Interviewer: This site on the DUF2004 domain-containing protein from Acinetobacter poses a chemical problem: its loops mix acidic side chains, which are costly to take out of water, with hydrophobic ones, which favor burial.

The target is: MAISMHTRAAEKESQARNALFDAISFRNSFTQVVMQFIQHHLDTIPDAYWTAHFGSPKPSTEQIIDKLELDDHYALNADDLTDDEILFHENHLDFVLPADVSIYALCVSFENGKMYSISIAN

The starting minibinder, 79 residues long, is: MSKPEELYKLMREKLAPNADVDISPEMIIKALAEGAEALIAVLINVPPHIMSRVAKFVVKKAEEGHEEELDKAIEKLKQ

Backbone model:
């Protein structure tokens, strides 16, 4: 059976989520950028948000990574995206905090089906 | 059409030619408080790859106390 398009997308998401967890669990080349994202938001977002969405005013790094959501670039208007924008979003998976609290995302980038970078997208 | 959808479409239509400005939540919150012209100046510089997130964030923050300023900005963008 041929691998479907949704199966390939799910494999990329799983690989990306594993890469984010690896960065906080082991010291690697992406640890600094992932911890920078986490610490920035802990420093700038009020405790009420963390309590409401994470159950603690000071959630752990693991709890924060676990609750990141894959951003849906098509939610507001899939028909306006160009072919180049669609291809870009297929290879740049943006992980965001719940409830639209920040415009920043952890972006996991792919080339030739392989993850190669984690950055902060803004 | 929802307000985030309406704002997103206007942002795409009115995007400045050299939108290469780092956008922050603080810039958006400040612009909302300053008024419609300040908000428009921020919105037309939002690059396409984050435009959807920015549209949702702006509407959410405007609902917290700046709905009139957002409504004025939307009306001006339609002109």

How is a mutation judged?

Designer: Each step is compared with the working design, the best so far. All structures and binding effects here are computed, not measured.

Interviewer: Take I28Y/K56Y. Binder I28 rests against target I103, while binder K56 touches target L76 and forms salt bridges with D71 and D100. What happens?

Designer: The pair is predicted to be strongly deleterious, so the starting design stays. No reliable bound arrangement emerges. Lost charge or crowding by the rings could be responsible, but neither mutation is isolated.

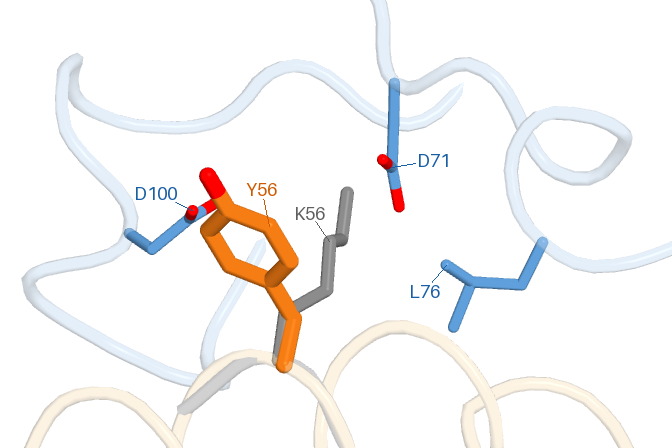
K56Y laid onto the earlier pose, with the old side chain gray, the new one orange and target D71, L76 and D100 blue. In every panel, a dashed line is a polar contact in that particular model; the discussion ignores those that don't recur across predictions.

Interviewer: What about Y8R/P48V? Binder Y8, in helix 1, lies against target L76 and N77, and binder loop residue P48 grazes target E85.

Designer: This is expected to enhance affinity and becomes the working design. R8 contacts target L76 and A78 and pairs with D80, while V48 settles against target E85. Binder E5 and K9 gain links to target N77 and D79, respectively. Positive charge plausibly suits this acidic loop, though either mutation may contribute.

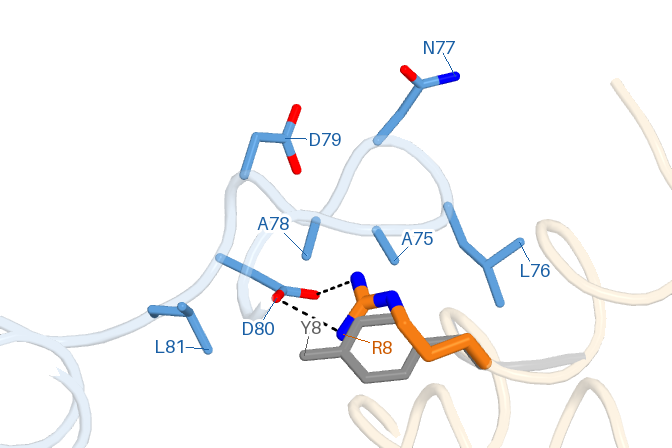
Y8R beside the target loop from A75 to L81.

Interviewer: In V21P/I29V, neither the binder's loop valine nor its helix 2 isoleucine has a steady target contact. Does changing them matter?

Designer: The step is predicted to be neutral and is not kept. P21 only brushes target N122, and V29 stays off the interface, which probably explains it.

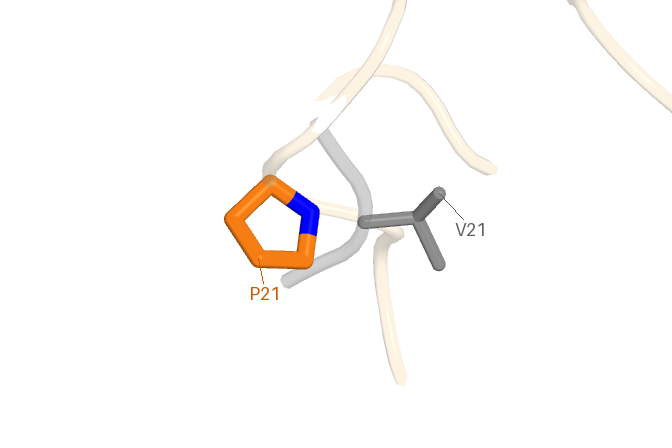
V21P, with no target residue close enough to draw.

Interviewer: K56R/K60A changes helix 4. Binder K56 now touches target L76 and pairs with D100, and binder K60 hydrogen-bonds to the backbone of target A99. The result?

Designer: By the model, binding is about equally likely, so both lysines stay. R56 bridges target D71 and D100, while A60 scarcely reaches D100. Arginine apparently can stand in at 56, and the long side chain at 60 looks dispensable in that setting.

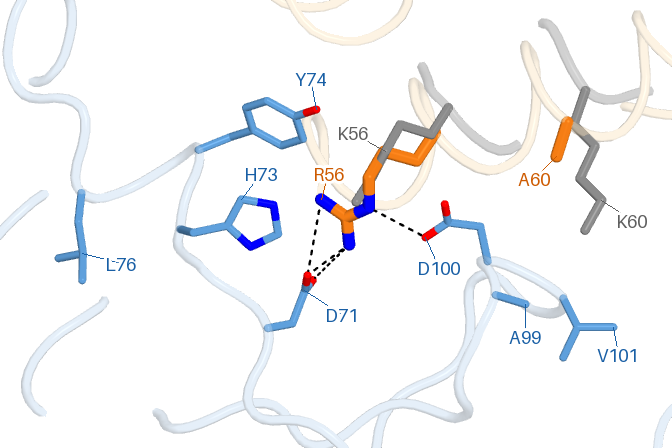
K56R/K60A near target D71, L76, A99 and D100.

Interviewer: And K56A alone, replacing that lysine beside target L76 and D100?

Designer: The modelled interface deteriorates. Alanine makes only glancing contact with target H73 and D100, and binder P4 and E5 lose touch with target L76. Together with the arginine variant, this suggests that position 56 needs reach and positive charge.

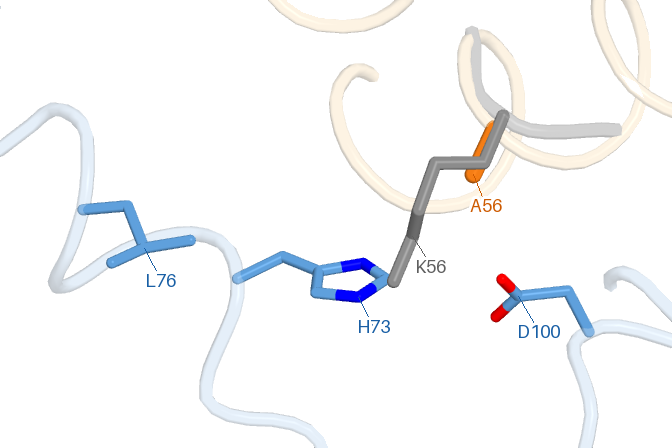
K56A with target H73, L76 and D100.

Interviewer: Binder S52, in the same helix, hydrogen-bonds to the backbone of target A75 and touches L76. What does S52G do?

Designer: Expected affinity hardly changes, and serine stays. Glycine gives up that bond, but binder K9 and R12 gain backbone bonds to target N77 and D80, and binder K56 pairs with target D71, perhaps compensating.

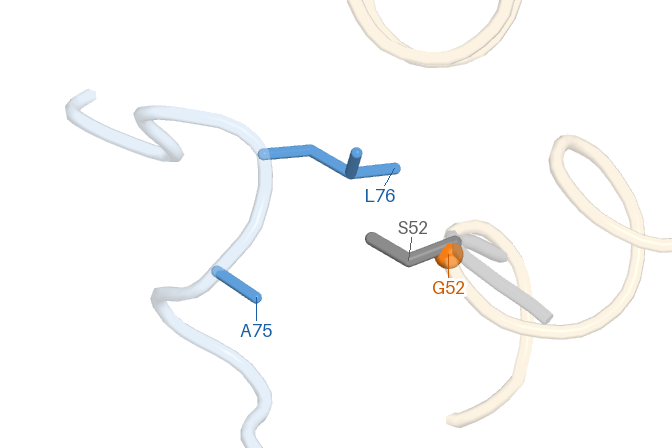
S52G next to target A75 and L76.

Interviewer: Consider R53I/K60V. Binder R53 bridges target D71 and D94, touches V96 and bonds to the I103 backbone. Binder K60 bonds to the backbone of target A99.

Designer: That variant is far less likely to bind, by the model, and has no dependable placement. Since alanine at 60 is tolerated alongside K56R, suspicion falls on losing R53, whose polar contacts isoleucine cannot make. Still, valine is a poor helix former and may share the blame.

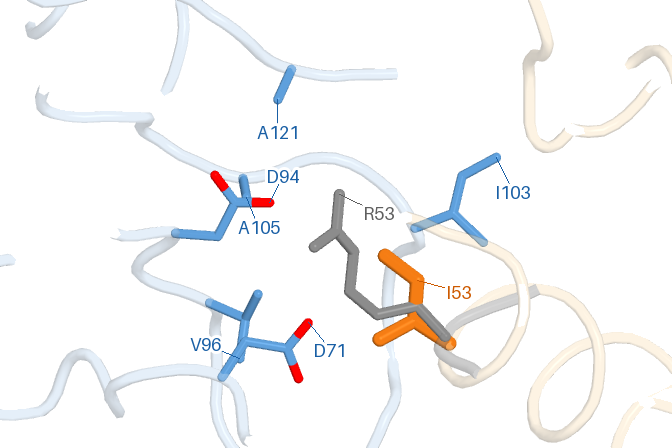
R53I laid onto the earlier pose, near target D71, D94, V96 and I103.

Interviewer: How does S52L fare, replacing the serine beside target A75 and L76?

Designer: It is expected to reduce affinity. Leucine merely skims target Y74, and binder P4 and E5 lose contacts with the target loop. Glycine also lacks the hydroxyl yet is tolerated, so bulk is the likelier problem.

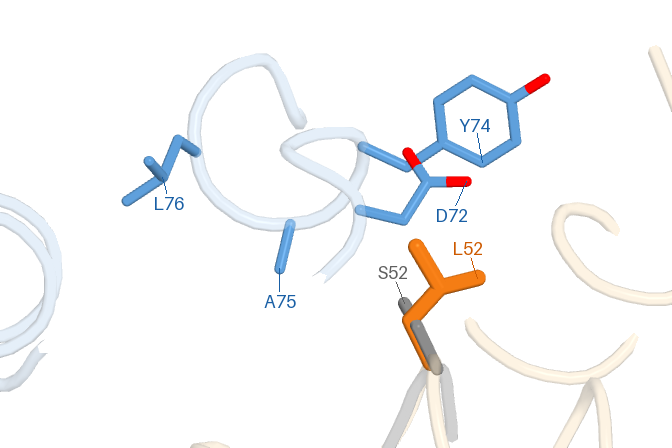
S52L among target D72, Y74, A75 and L76.

Interviewer: Next is K9L/V48A. Binder K9 pairs with target D79, and binder V48 sits against target E85.

Designer: The prediction is deleterious. L9 just grazes target D80, and A48 hardly meets target E85. Losing the salt bridge, the valine contact or both may outweigh the salt bridges gained elsewhere.

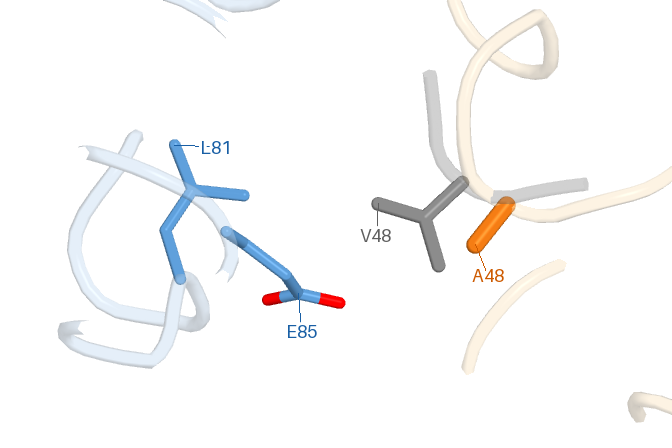
V48A beside target L81 and E85.

Interviewer: What about K9L/R12V? Besides the lysine facing target D79, it replaces binder R12, which lies against target D80 and pairs with E85.

Designer: Here the modelled interface deteriorates sharply. Neither new residue holds a target contact. Removing two positive charges from helix 1 probably leaves it poorly matched to this acidic stretch, although their separate costs are unknown.

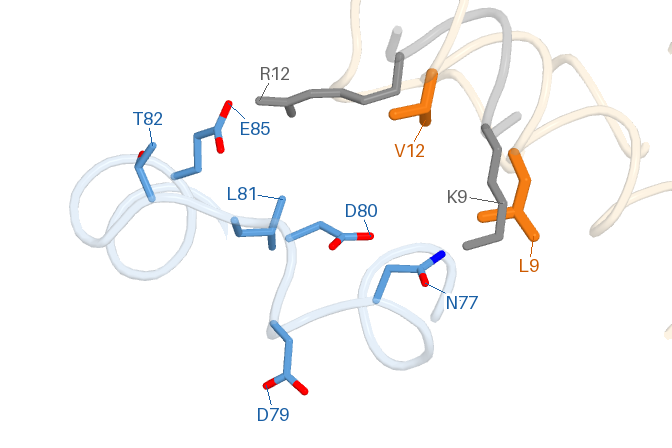
K9L/R12V opposite target D79, D80 and E85.

Interviewer: R8K swaps one positive residue for another where the binder meets target L76, A78 and D80. What follows?

Designer: The model makes it less likely to bind. Lysine touches target L76 and bonds to its backbone but lacks the D80 salt bridge, and binder K9 loses target D79. Charge alone seems insufficient; arginine's longer reach and broad guanidinium group probably matter.

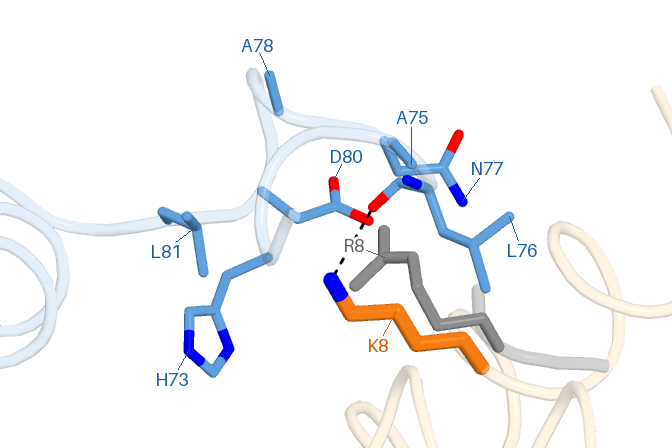
R8K with target L76, A78, D80 and their neighbors.

Interviewer: And E5W/E26R? Binder E5 touches target L76 and hydrogen-bonds to N77, while binder E26, in helix 2, brushes target Y104.

Designer: A large reduction in affinity is expected. W5 contacts target L76 and its backbone but lacks the N77 bond, and R26 finds no steady partner. The lost bond may contribute, though the contacts hardly explain so large an effect.

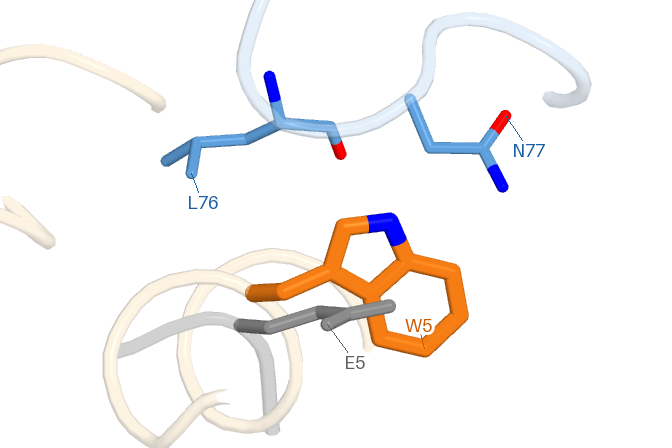
E5W beside target L76 and N77.

Interviewer: P4D/I28K changes binder P4, in helix 1 against target L76, and binder I28, in helix 2 against target I103. How does it compare?

Designer: It is predicted to be severely deleterious, with no trustworthy complex to inspect. Both mutations put charges at hydrophobic contacts, a plausible cost. Both steps replacing I28 fare badly, but each includes another mutation.

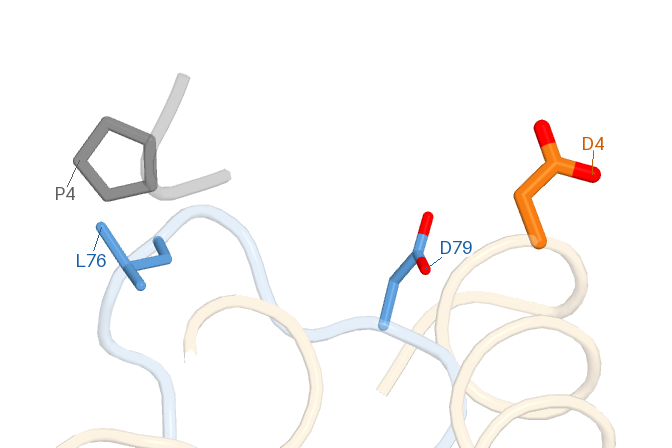
P4D laid onto the earlier pose, near target L76 and D79.

Interviewer: What of I50Y/F57Y? Binder loop residue I50 meets target N122, and binder F57, in helix 4, covers target V101, S102 and I103.

Designer: The modelled interface holds about level, and the pair is not adopted. Each tyrosine keeps its predecessor's partners, suggesting room for a ring and hydroxyl at both positions.

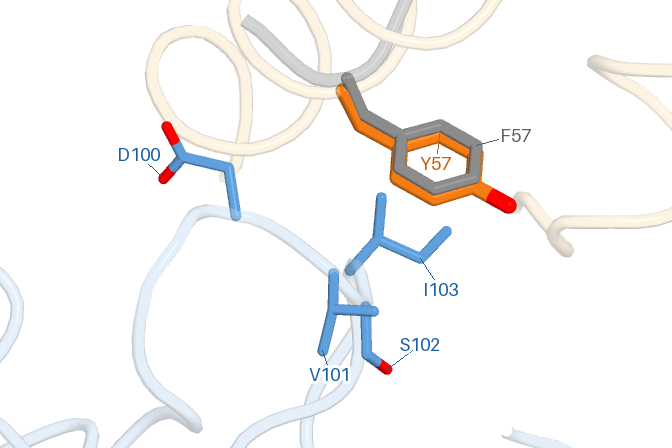
F57Y along target D100, V101, S102 and I103.

Interviewer: V48E puts glutamate where the binder's valine touches target E85. What is the prediction?

Designer: Neutral, so valine remains. E48 contacts target L81, E85 and H89 and hydrogen-bonds to H89. Those gains may offset repulsion from target E85 and the lost bridge between binder K9 and target D79.

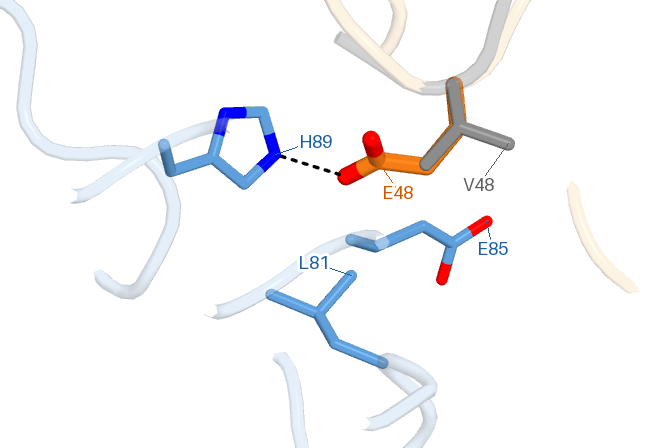
V48E with target L81, E85 and H89.

Interviewer: Now R12P/K60M, replacing the binder arginine at target D80 and E85 and the lysine bonded to target A99's backbone?

Designer: By the model, binding is much less likely, and no convincing docked structure emerges. Proline removes a charge and could disrupt helix 1, although methionine's share cannot be separated.

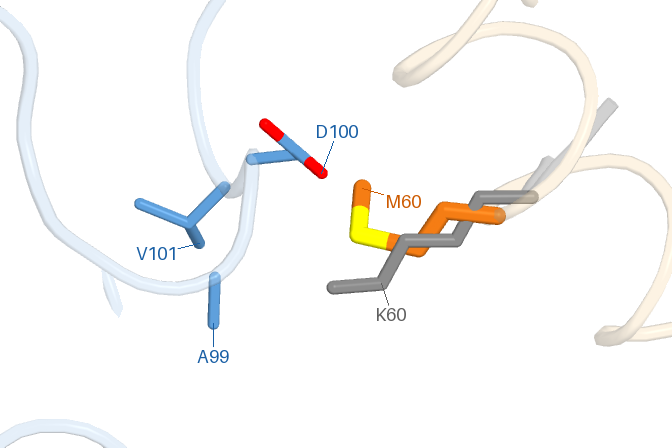
K60M near target A99, D100 and V101.

Interviewer: Binder P25, in helix 2, rests against target I103 and Y104. What does P25D do?

Designer: It is predicted to be beneficial and joins the working design. D25 keeps contact with target Y104 and hydrogen-bonds to S102 and the I103 backbone. Satisfying these polar groups, which proline's side chain cannot do, probably explains why a carboxylate suits this corner of an acidic target.

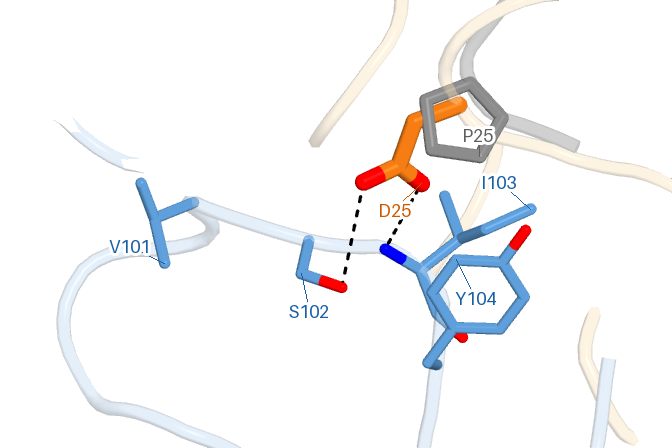
P25D beside target V101, S102, I103 and Y104.

Interviewer: Which design is best overall?

Designer: The one carrying Y8R/P25D/P48V. It has a confidently predicted interface and, by the model, is far more likely to bind than the start.

Its sequence is: MSKPEELRKLMREKLAPNADVDISDEMIIKALAEGAEALIAVLINVPVHIMSRVAKFVVKKAEEGHEEELDKAIEKLKQ

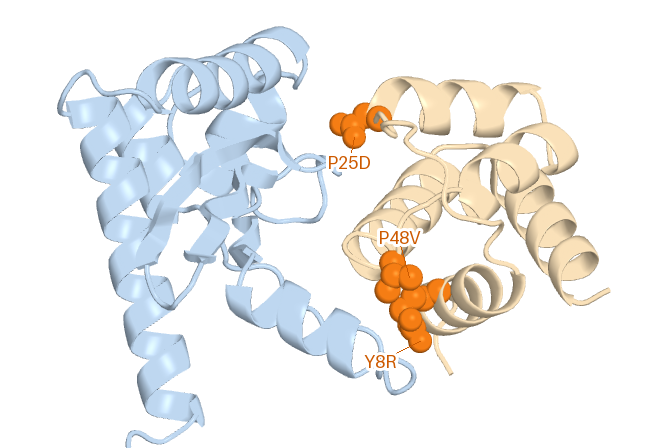
The final complex, with the target pale blue, the binder pale orange and the Y8R/P25D/P48V side chains as orange spheres.

Interviewer: So what does this target want from a binder?

Designer: The predictions favor long, positive side chains aimed at particular acids: binder R8 at target D80, binder R12 at target E85, binder R53 at target D71 and D94, and lysine or arginine at binder position 56 for target D100. Single mutations support 8 and 56, while the case for 12, 53 and the neighboring K9 rests on pairs.

They also favor hydrophobic cover for target I103 from binder I23, I28, V54 and an aromatic residue at 57, with binder D25 bonding to the adjacent polar groups. Binder P4 and E5 help hold target L76 and N77. Binder position 52 is best kept small, whereas 48 accepts valine or glutamate. The modelled results argue against stripping positive residues from the interface, and more tentatively against charges at hydrophobic contacts or proline within helix 1.